# Fitting a minibinder to a DUF2262 domain

A protein surface that mixes hydrocarbon with charge poses a double problem. Nonpolar side chains gain from being covered, while charged ones pay for losing water unless they receive a polar partner in return. The target here, a DUF2262 domain-containing protein from Bacteroidales, presents such a surface: a helix rich in leucine and isoleucine, alongside strands and loops bearing both acidic and basic groups.

Target sequence: MNHIKKLAIALLGRKREYAIKGLGVFHSKVCDWWPNERCGWWCTLQLPSYSAETVIWLDGDTSAPLPRQILDLQVLLENWKSVNERVGSRLPDESRLAHKEEIYASWQNRFYPEEIKLSEKYNNSWEITFTTYDLDYSFSFIWKNNTIQNLILDH

Starting binder, 91 residues: EIEEVKELVDERLEELEEMVSKMEEFKKRKGGKISVFGQKRMEKIGKSLEKFKAKLEILASKTGDEELKKFLEEKIKKAEELMERVKKVLS

In silico complex, binder last:
């Protein structure tokens, strides 16, 4: 490999894939300049109750997403009904306070999870964002210990 | 060799352009409005374009191959055009 090719890979990264049974194929752009460099890994998949894809981000190194985060993601997805239940219990009151209840009253039919990623602010927690299929509404929250924190409605 | 570098550069640029195009289409379908969430996403795309341009400038300064240097200069201009499109989406 010549010097300019090595430099280009170090600066721009090279695509890597990592298949995870039951989840799909995770992707990263890995720079080989630093061994064991921390890399972002992402996957798109469609969860059963939705008609749009969710982007999921994990941390990892140059070879794979972190095994602990893979396990934590699997737990999150296995318990997705709990996420829906907690959103359903919190969202009506929050949307009423914001005078947007008409939009959020049917949220299960209008919203899908757009993005799931590890929280930068809170350890061992997920940042989850829901958005509408065809409107310009969203909400996000921190998921930790089977509870919702910092629920934000955005328009 | 040089062709592999060109392919890598083109691949990254295509990914960035697709992201910009999707946000432009989303804004158009929403009547010219973009949410705070969309604004933050578009700002991240803009920062990625700035970093990408800087990386291409480094490569152009390090290569002794005139063909690759001209290629990189053309792609830098395309990145600048994408950065202007990001500014329009955010305005």

Every structure and binding effect described here comes from computation, not measurement. In each round a script makes one or more replacements in the binder, and the variant is compared with the baseline, the best design up to that point.

## Round 1: E4L

Binder E4, in the first helix, lies against target K5 and forms a salt bridge with it. Per the model, E4L probably impairs recognition of the target.

The variant has no reliably predicted binding position, so its contacts cannot be described. Leucine could cover the hydrocarbon stem of a lysine but cannot pair with its charge, which suggests that the carboxylate matters. The baseline is unchanged.

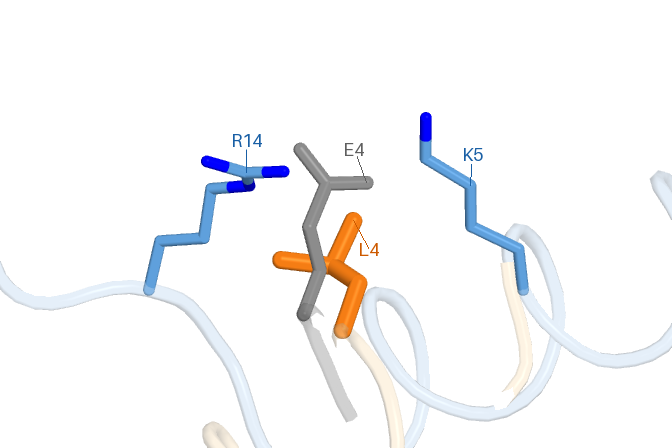
E4L near target K5 and R14, with the old side chain in gray, the new one in orange and target residues in blue. These views use one predicted model apiece and draw its polar contacts as dashes; the description keeps to bonds found in a majority of the models.

## Round 2: K30R/R41N/K62M

Binder K30, in the first helix, rests on target L135 and D136 and hydrogen-bonds to the L135 backbone. In the second helix, R41 forms a salt bridge with target E114, and K62 touches target L7. Against the baseline, this variant loses on predicted affinity.

Again the model cannot place the binder with confidence. Asparagine gives up the charge that faced target E114, a plausible cost, but the three effects cannot be separated. None is kept.

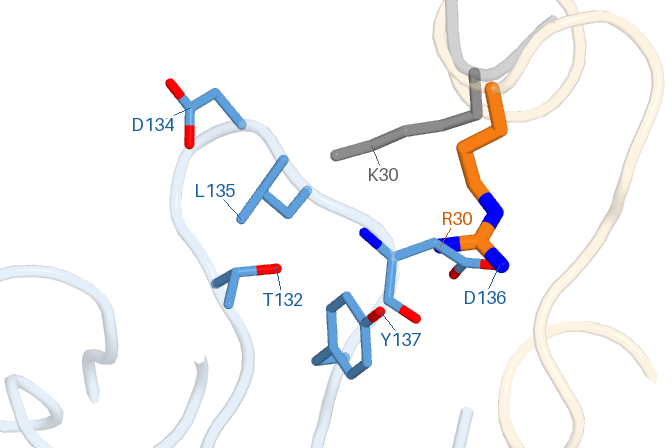
K30R laid onto the baseline pose, with target T132, D134, L135, D136 and Y137.

## Round 3: R12W/K55I/L59V

Binder R12 hydrogen-bonds to the backbone of target L12 and G13, although it lies near the like charge of target K29. In the second helix, K55 touches target L11 and L12 and bonds to the L11 backbone, while L59 nestles among target I4, L7, A8 and L11. The set is predicted to underperform the baseline.

No dependable pose emerges, and the set is dropped. Isoleucine lacks lysine's hydrogen-bonding tip, tryptophan has a very different shape from arginine, and valine is shorter than leucine. Any of these differences could contribute.

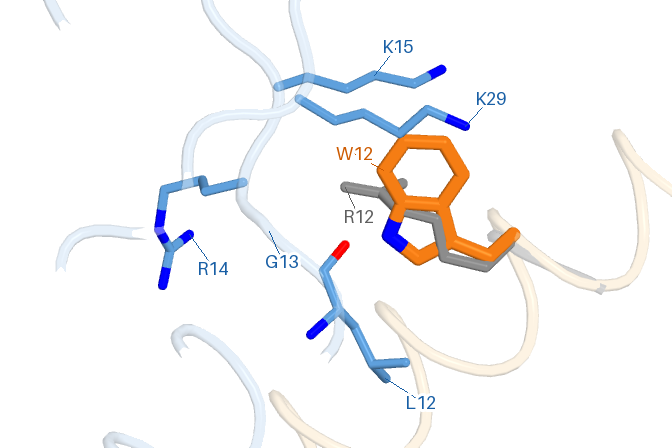
R12W laid onto the baseline pose, with target L12, G13, R14, K15 and K29.

## Round 4: E4V/E15R/V36E

Binder E4 pairs with target K5, and E15, further along the same helix, with target K15 and K29. V36, early in the second helix, touches target D154. Per the model, these replacements probably weaken recognition.

The binding arrangement is uncertain, but each change looks electrostatically unfavorable. One removes a lysine's partner, one puts a cation near two lysines, and one puts an acid beside an acid. The starting design remains the baseline.

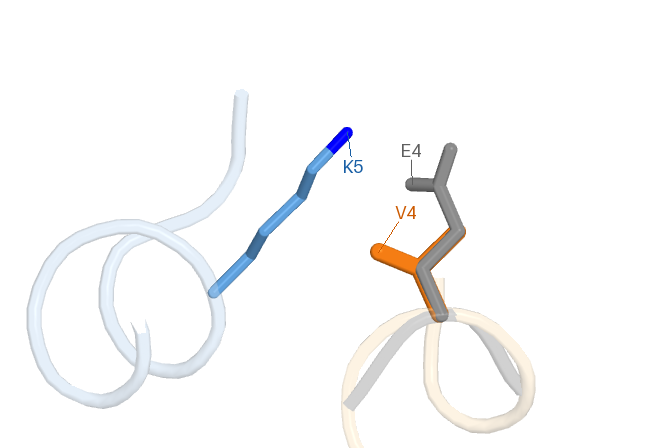
E4V laid onto the baseline pose, with target K5.

## Round 5: G38R

Binder G38, in the second helix, has no side chain and makes no consistent contact with the target. Against the baseline, G38R wins on predicted affinity.

The arginine forms salt bridges with target E114 and D136 and a hydrogen bond with target T131. Its long stem and broad guanidinium group let it serve several partners at once, which probably explains the gain. Nearby, binder F26 comes to rest on target D136, F37 trades packing on target D154 for E114, and K30 loses its bond to the target L135 backbone. This variant becomes the baseline.

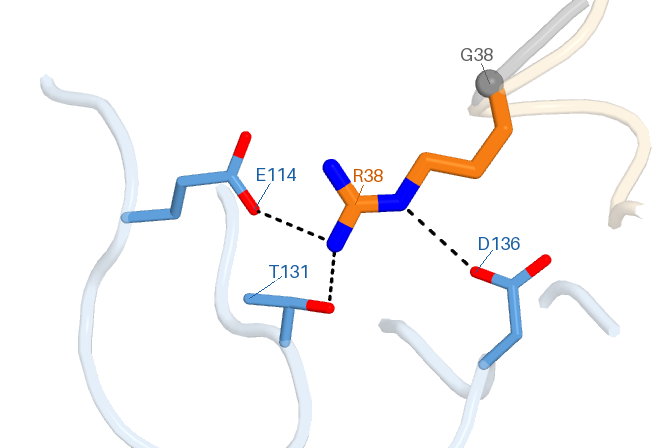
G38R with target E114, T131 and D136.

## Round 6: L8I/I34L/R41K

Binder L8, in the first helix, lies on target A8, I9 and L12. I34, in the loop between the first two helices, only grazes target D136, and R41 pairs with target E114. Together the replacements outperform the baseline in the prediction.

Binder I8 retains only the contact with target L12, L34 remains marginal, and K41 preserves the salt bridge. Binder V36 gains packing against target D154. These contacts offer no clear explanation, and this round alone cannot assign credit. All three replacements are carried forward.

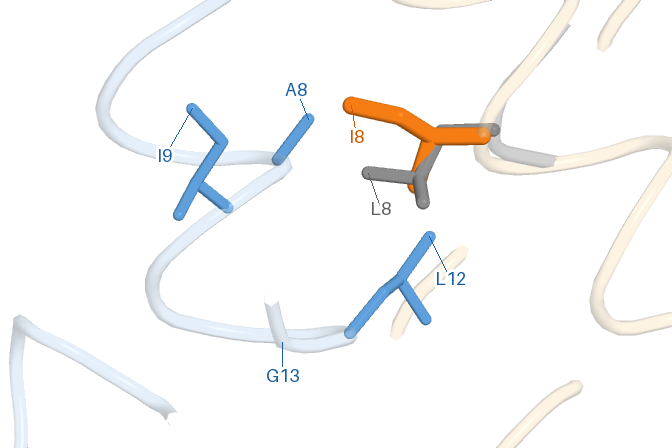
L8I with target A8, I9, L12 and G13.

## Round 7: K41R

This replacement restores the original arginine where binder K41 now pairs with target E114. Per the model, it probably impairs recognition.

Arginine makes the same salt bridge, so the contacts do not account for the difference. Still, the isolated reversal shows that the model prefers lysine in this background, and suggests that R41K contributed to the previous gain. K41 stays.

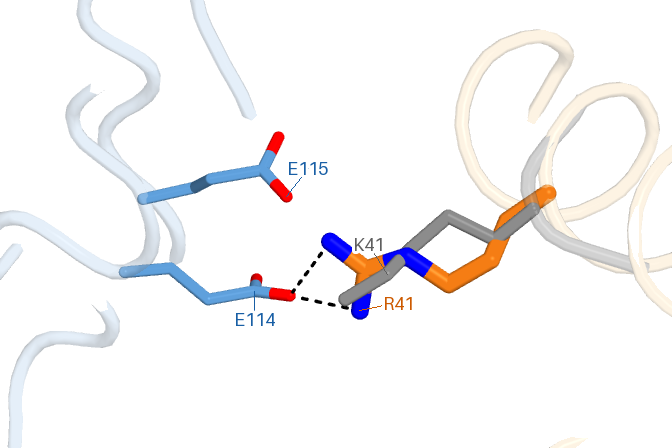
K41R with target E114 and E115.

## Round 8: E1S

Binder E1, at the chain's amino terminus, brushes target N2. Against the baseline, E1S roughly ties on predicted affinity.

Serine makes only glancing contact with target M1 and K5. Exchanging one weakly engaged polar residue for another apparently changes little, and the baseline keeps E1.

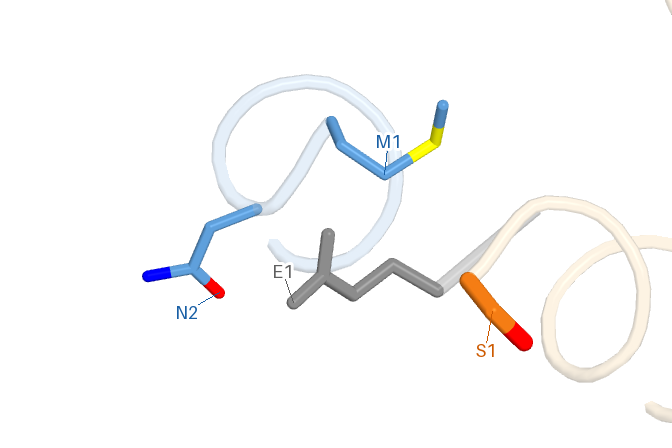
E1S with target M1 and N2.

## Round 9: E11Y

Binder E11, in the first helix, lies along target K15 and forms a salt bridge with it. The tyrosine variant is predicted to underperform the baseline.

The ring touches target K15 and K29, but the ion pair disappears, as does the packing of binder V36 on target D154. A bulky neutral group may suit this positive neighborhood less well than a small acidic one, even though it reaches another residue. The replacement is discarded.

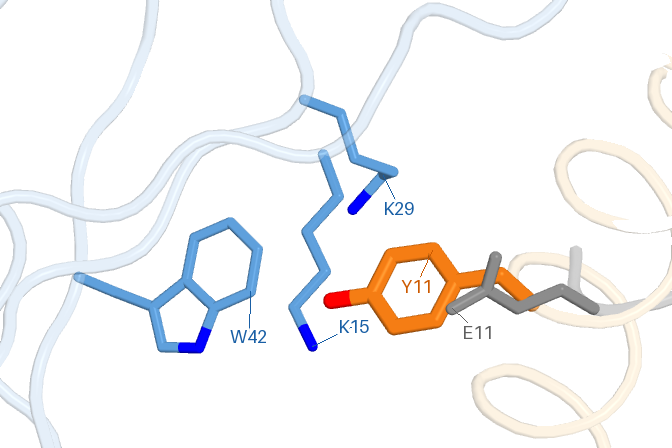
E11Y with target K15, K29 and W42.

## Round 10: V36I/K44G/K55F

Binder V36 touches target D154 and bonds to it through its own backbone. K44, in the second helix, sits near the like charge of target K117. K55 contacts target L11, L12 and W34 and hydrogen-bonds to the L11 backbone. Per the model, this combination probably weakens recognition.

Binder I36 keeps valine's contacts, G44 has no steady partner, and S35 gains packing on target D136. F55 covers the same nonpolar residues as lysine but cannot make its hydrogen bond. That loss, or glycine's tendency to destabilize helices, may outweigh any relief from charge repulsion. The baseline stands.

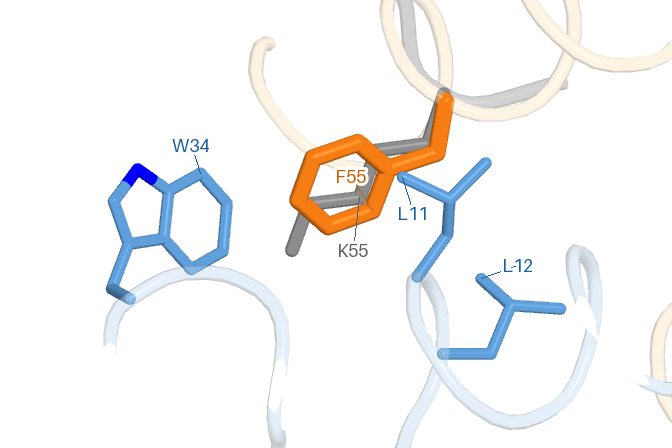
K55F with target L11, L12 and W34.

## Round 11: F37N

Binder F37, in the second helix, lays its ring against target E114 and T129, while its backbone bonds to target D154. Against the baseline, F37N loses on predicted affinity.

The backbone bond survives, but the side-chain packing vanishes. Even polar target residues have carbon surfaces to cover, and asparagine is probably too small to do so here. F37 is retained.

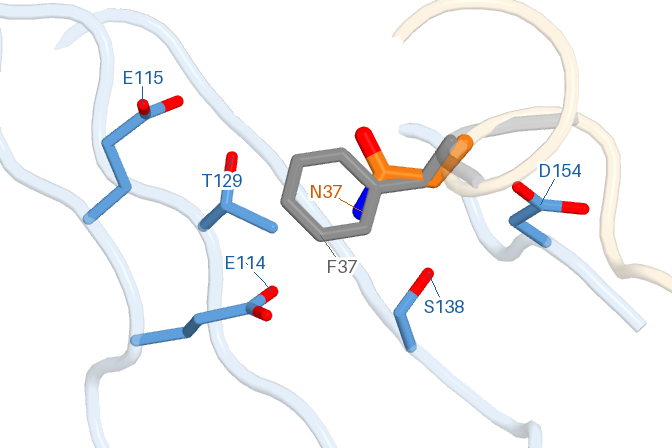
F37N with target E114, E115, T129, S138 and D154.

## Round 12: D10N/E11D/M42Y

Binder D10, in the first helix, and M42, in the second, have no persistent target contacts. E11 forms its salt bridge with target K15. This set outperforms the baseline in the calculation.

Binder N10 and Y42 also lack steady partners. D11 touches target K15 without a salt bridge, so that bond is not essential, although the retained negative charge may help. Elsewhere, binder I8 gains contact with target I9, K30 shifts its packing from target D136 to D134, and V36 stops packing on target D154. The contacts leave the improvement unexplained, and the three replacements enter the baseline as a group.

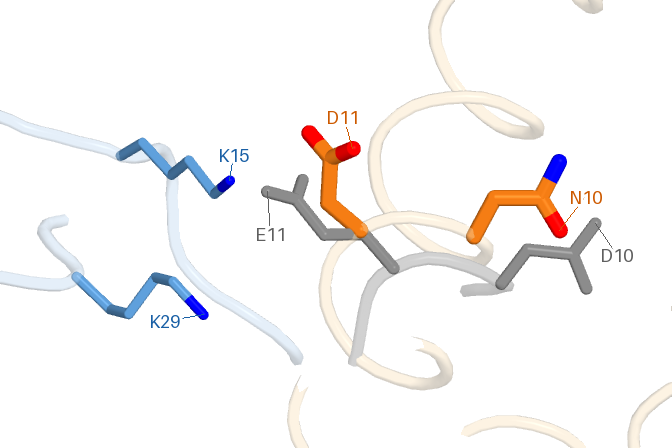
E11D and D10N with target K15 and K29.

## Round 13: F26V

Binder F26, in the first helix, rests against target D136. Per the model, F26V probably enhances recognition.

Valine itself makes no lasting target contact. Binder K30 moves its packing from target D134 back to D136 and gains a hydrogen bond to target T131. Binder E1 settles against target K5, while K41 loses its salt bridge with target E114. Removing the large ring may leave the acidic loop more room for polar partners. V26 joins the baseline.

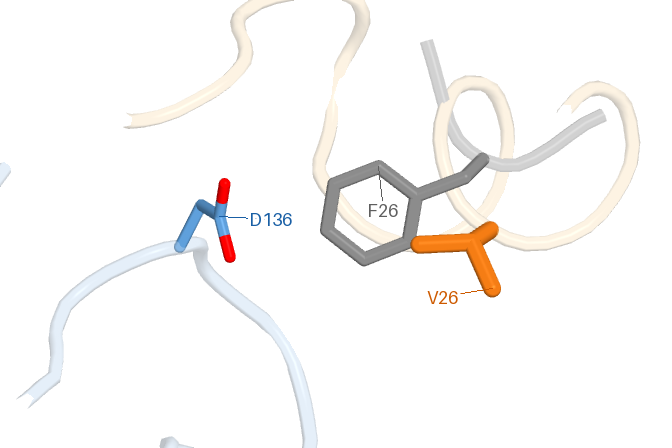
F26V with target D136.

## Round 14: E15Q/R29E/L59Y

Binder E15 now pairs with target K29 and touches target W42. Binder R29, in the first helix, skims target Y112, Y133 and D134, and L59 sits among target I4, L7, A8 and L11. Against the baseline, this variant loses heavily on predicted affinity.

The model finds no convincing placement for it. Possible causes include the lost ion pair, a new acid near target D134, and a large, polar-tipped ring in a site fitted by leucine. The set is rejected.

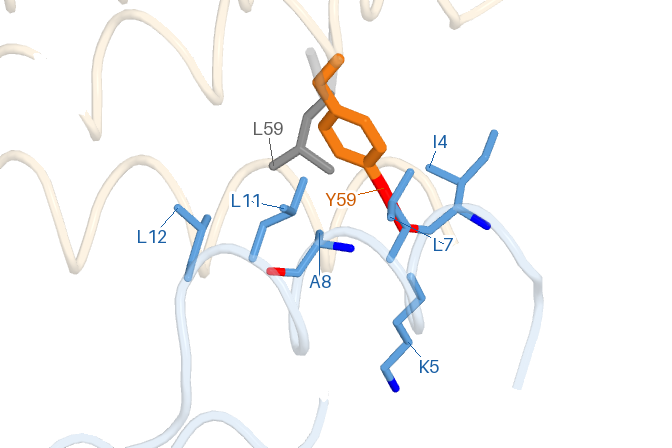
L59Y with target I4, K5, L7, A8, L11 and L12.

## Round 15: K30S

Binder K30 now hydrogen-bonds to target T131 and the backbone of T132 and L135, rests on L135 and D136, and forms a salt bridge with D136. The serine variant approximately matches the baseline in the prediction.

Serine keeps only the packing on target D136. Binder K41 regains its salt bridge with target E114, while E1 loses contact with target K5 and S35 loses a hydrogen bond to target D154. The restored ion pair may compensate, or lysine's bonds may barely repay the cost of shedding water. A well-connected residue can therefore be replaceable. The baseline keeps K30.

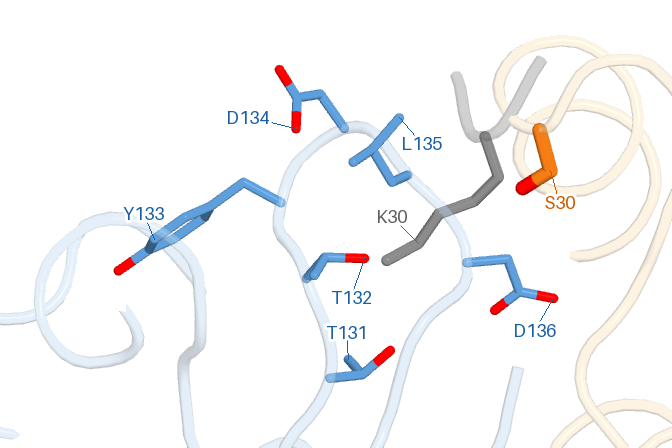
K30S with target T131, T132, Y133, D134, L135 and D136.

## Round 16: D11Q/R29S/L59Y

Binder D11 now barely reaches target K15, and R29 lightly touches target Y112, Y133 and D134. L59 contacts target I4, L7, A8 and L11. Per the model, this combination probably impairs recognition severely.

The binder shifts on the target. Y59 touches target H3 and L7, losing most of leucine's partners, while Q11 meets target L12 and S29 grazes target D134. Binder E1 and E4 lose their packing on target K5, and new contacts from I8 and V36 apparently do not compensate.

Both large predicted losses include L59Y, suggesting that tyrosine fits poorly against the target helix. Both also remove binder R29, however, so the cause is not isolated. The baseline is unchanged.

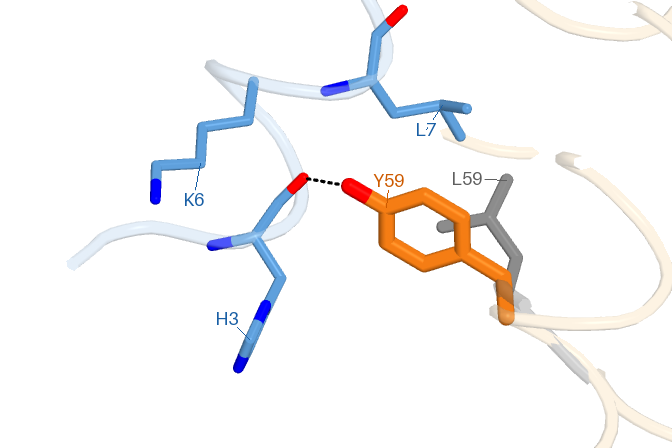
L59Y with target H3, K6 and L7, with the baseline binder laid onto the new pose.

## The final design

The best design overall is the one from round 13, carrying L8I/D10N/E11D/F26V/I34L/G38R/R41K/M42Y. It is predicted to bind far better than the start, and its interface is modelled with confidence.

Final sequence: EIEEVKEIVNDRLEELEEMVSKMEEVKKRKGGKLSVFRQKKYEKIGKSLEKFKAKLEILASKTGDEELKKFLEEKIKKAEELMERVKKVLS

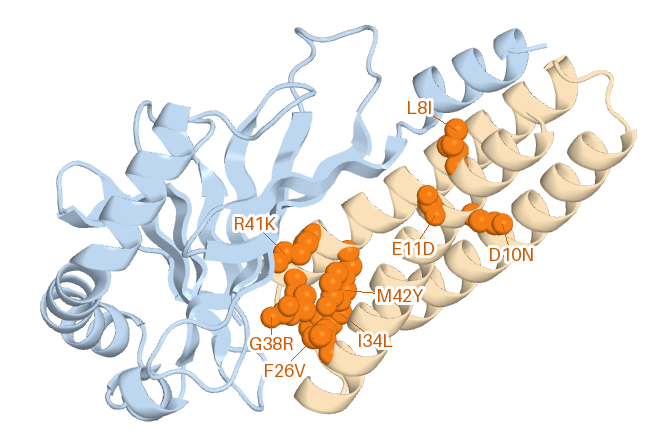
The final complex, with the target in pale blue, the binder in pale orange and side chains that differ from the start as orange spheres.

## What this target wants from a binder

On the target helix, the predictions favor compact nonpolar coverage. Binder V5, I8, F52, I58 and L59 collectively cover target I4, L7, A8, I9, L11 and L12, while binder K55 adds both packing and a bond to the target backbone. Variants with valine or tyrosine at 59, or a nonpolar residue at 55, fare worse, though always alongside other replacements.

At the acidic patch, the predictions favor arginine at binder position 38, reaching target E114, T131 and D136, and an aromatic ring at 37, which finally rests on target S140, I152 and D154. Binder S35 and the backbone of V36 and F37 add hydrogen bonds there. Valine is preferred to phenylalanine at 26 and lysine to arginine at 41, while 30 accepts lysine or serine.

Opposite the target's lysines, the predictions favor acids: binder E4 for target K5 and, less directly tested, binder E15 for target K29. They argue against a hydrocarbon side chain at binder position 4, a bulky neutral ring at 11, and a small polar residue at 37.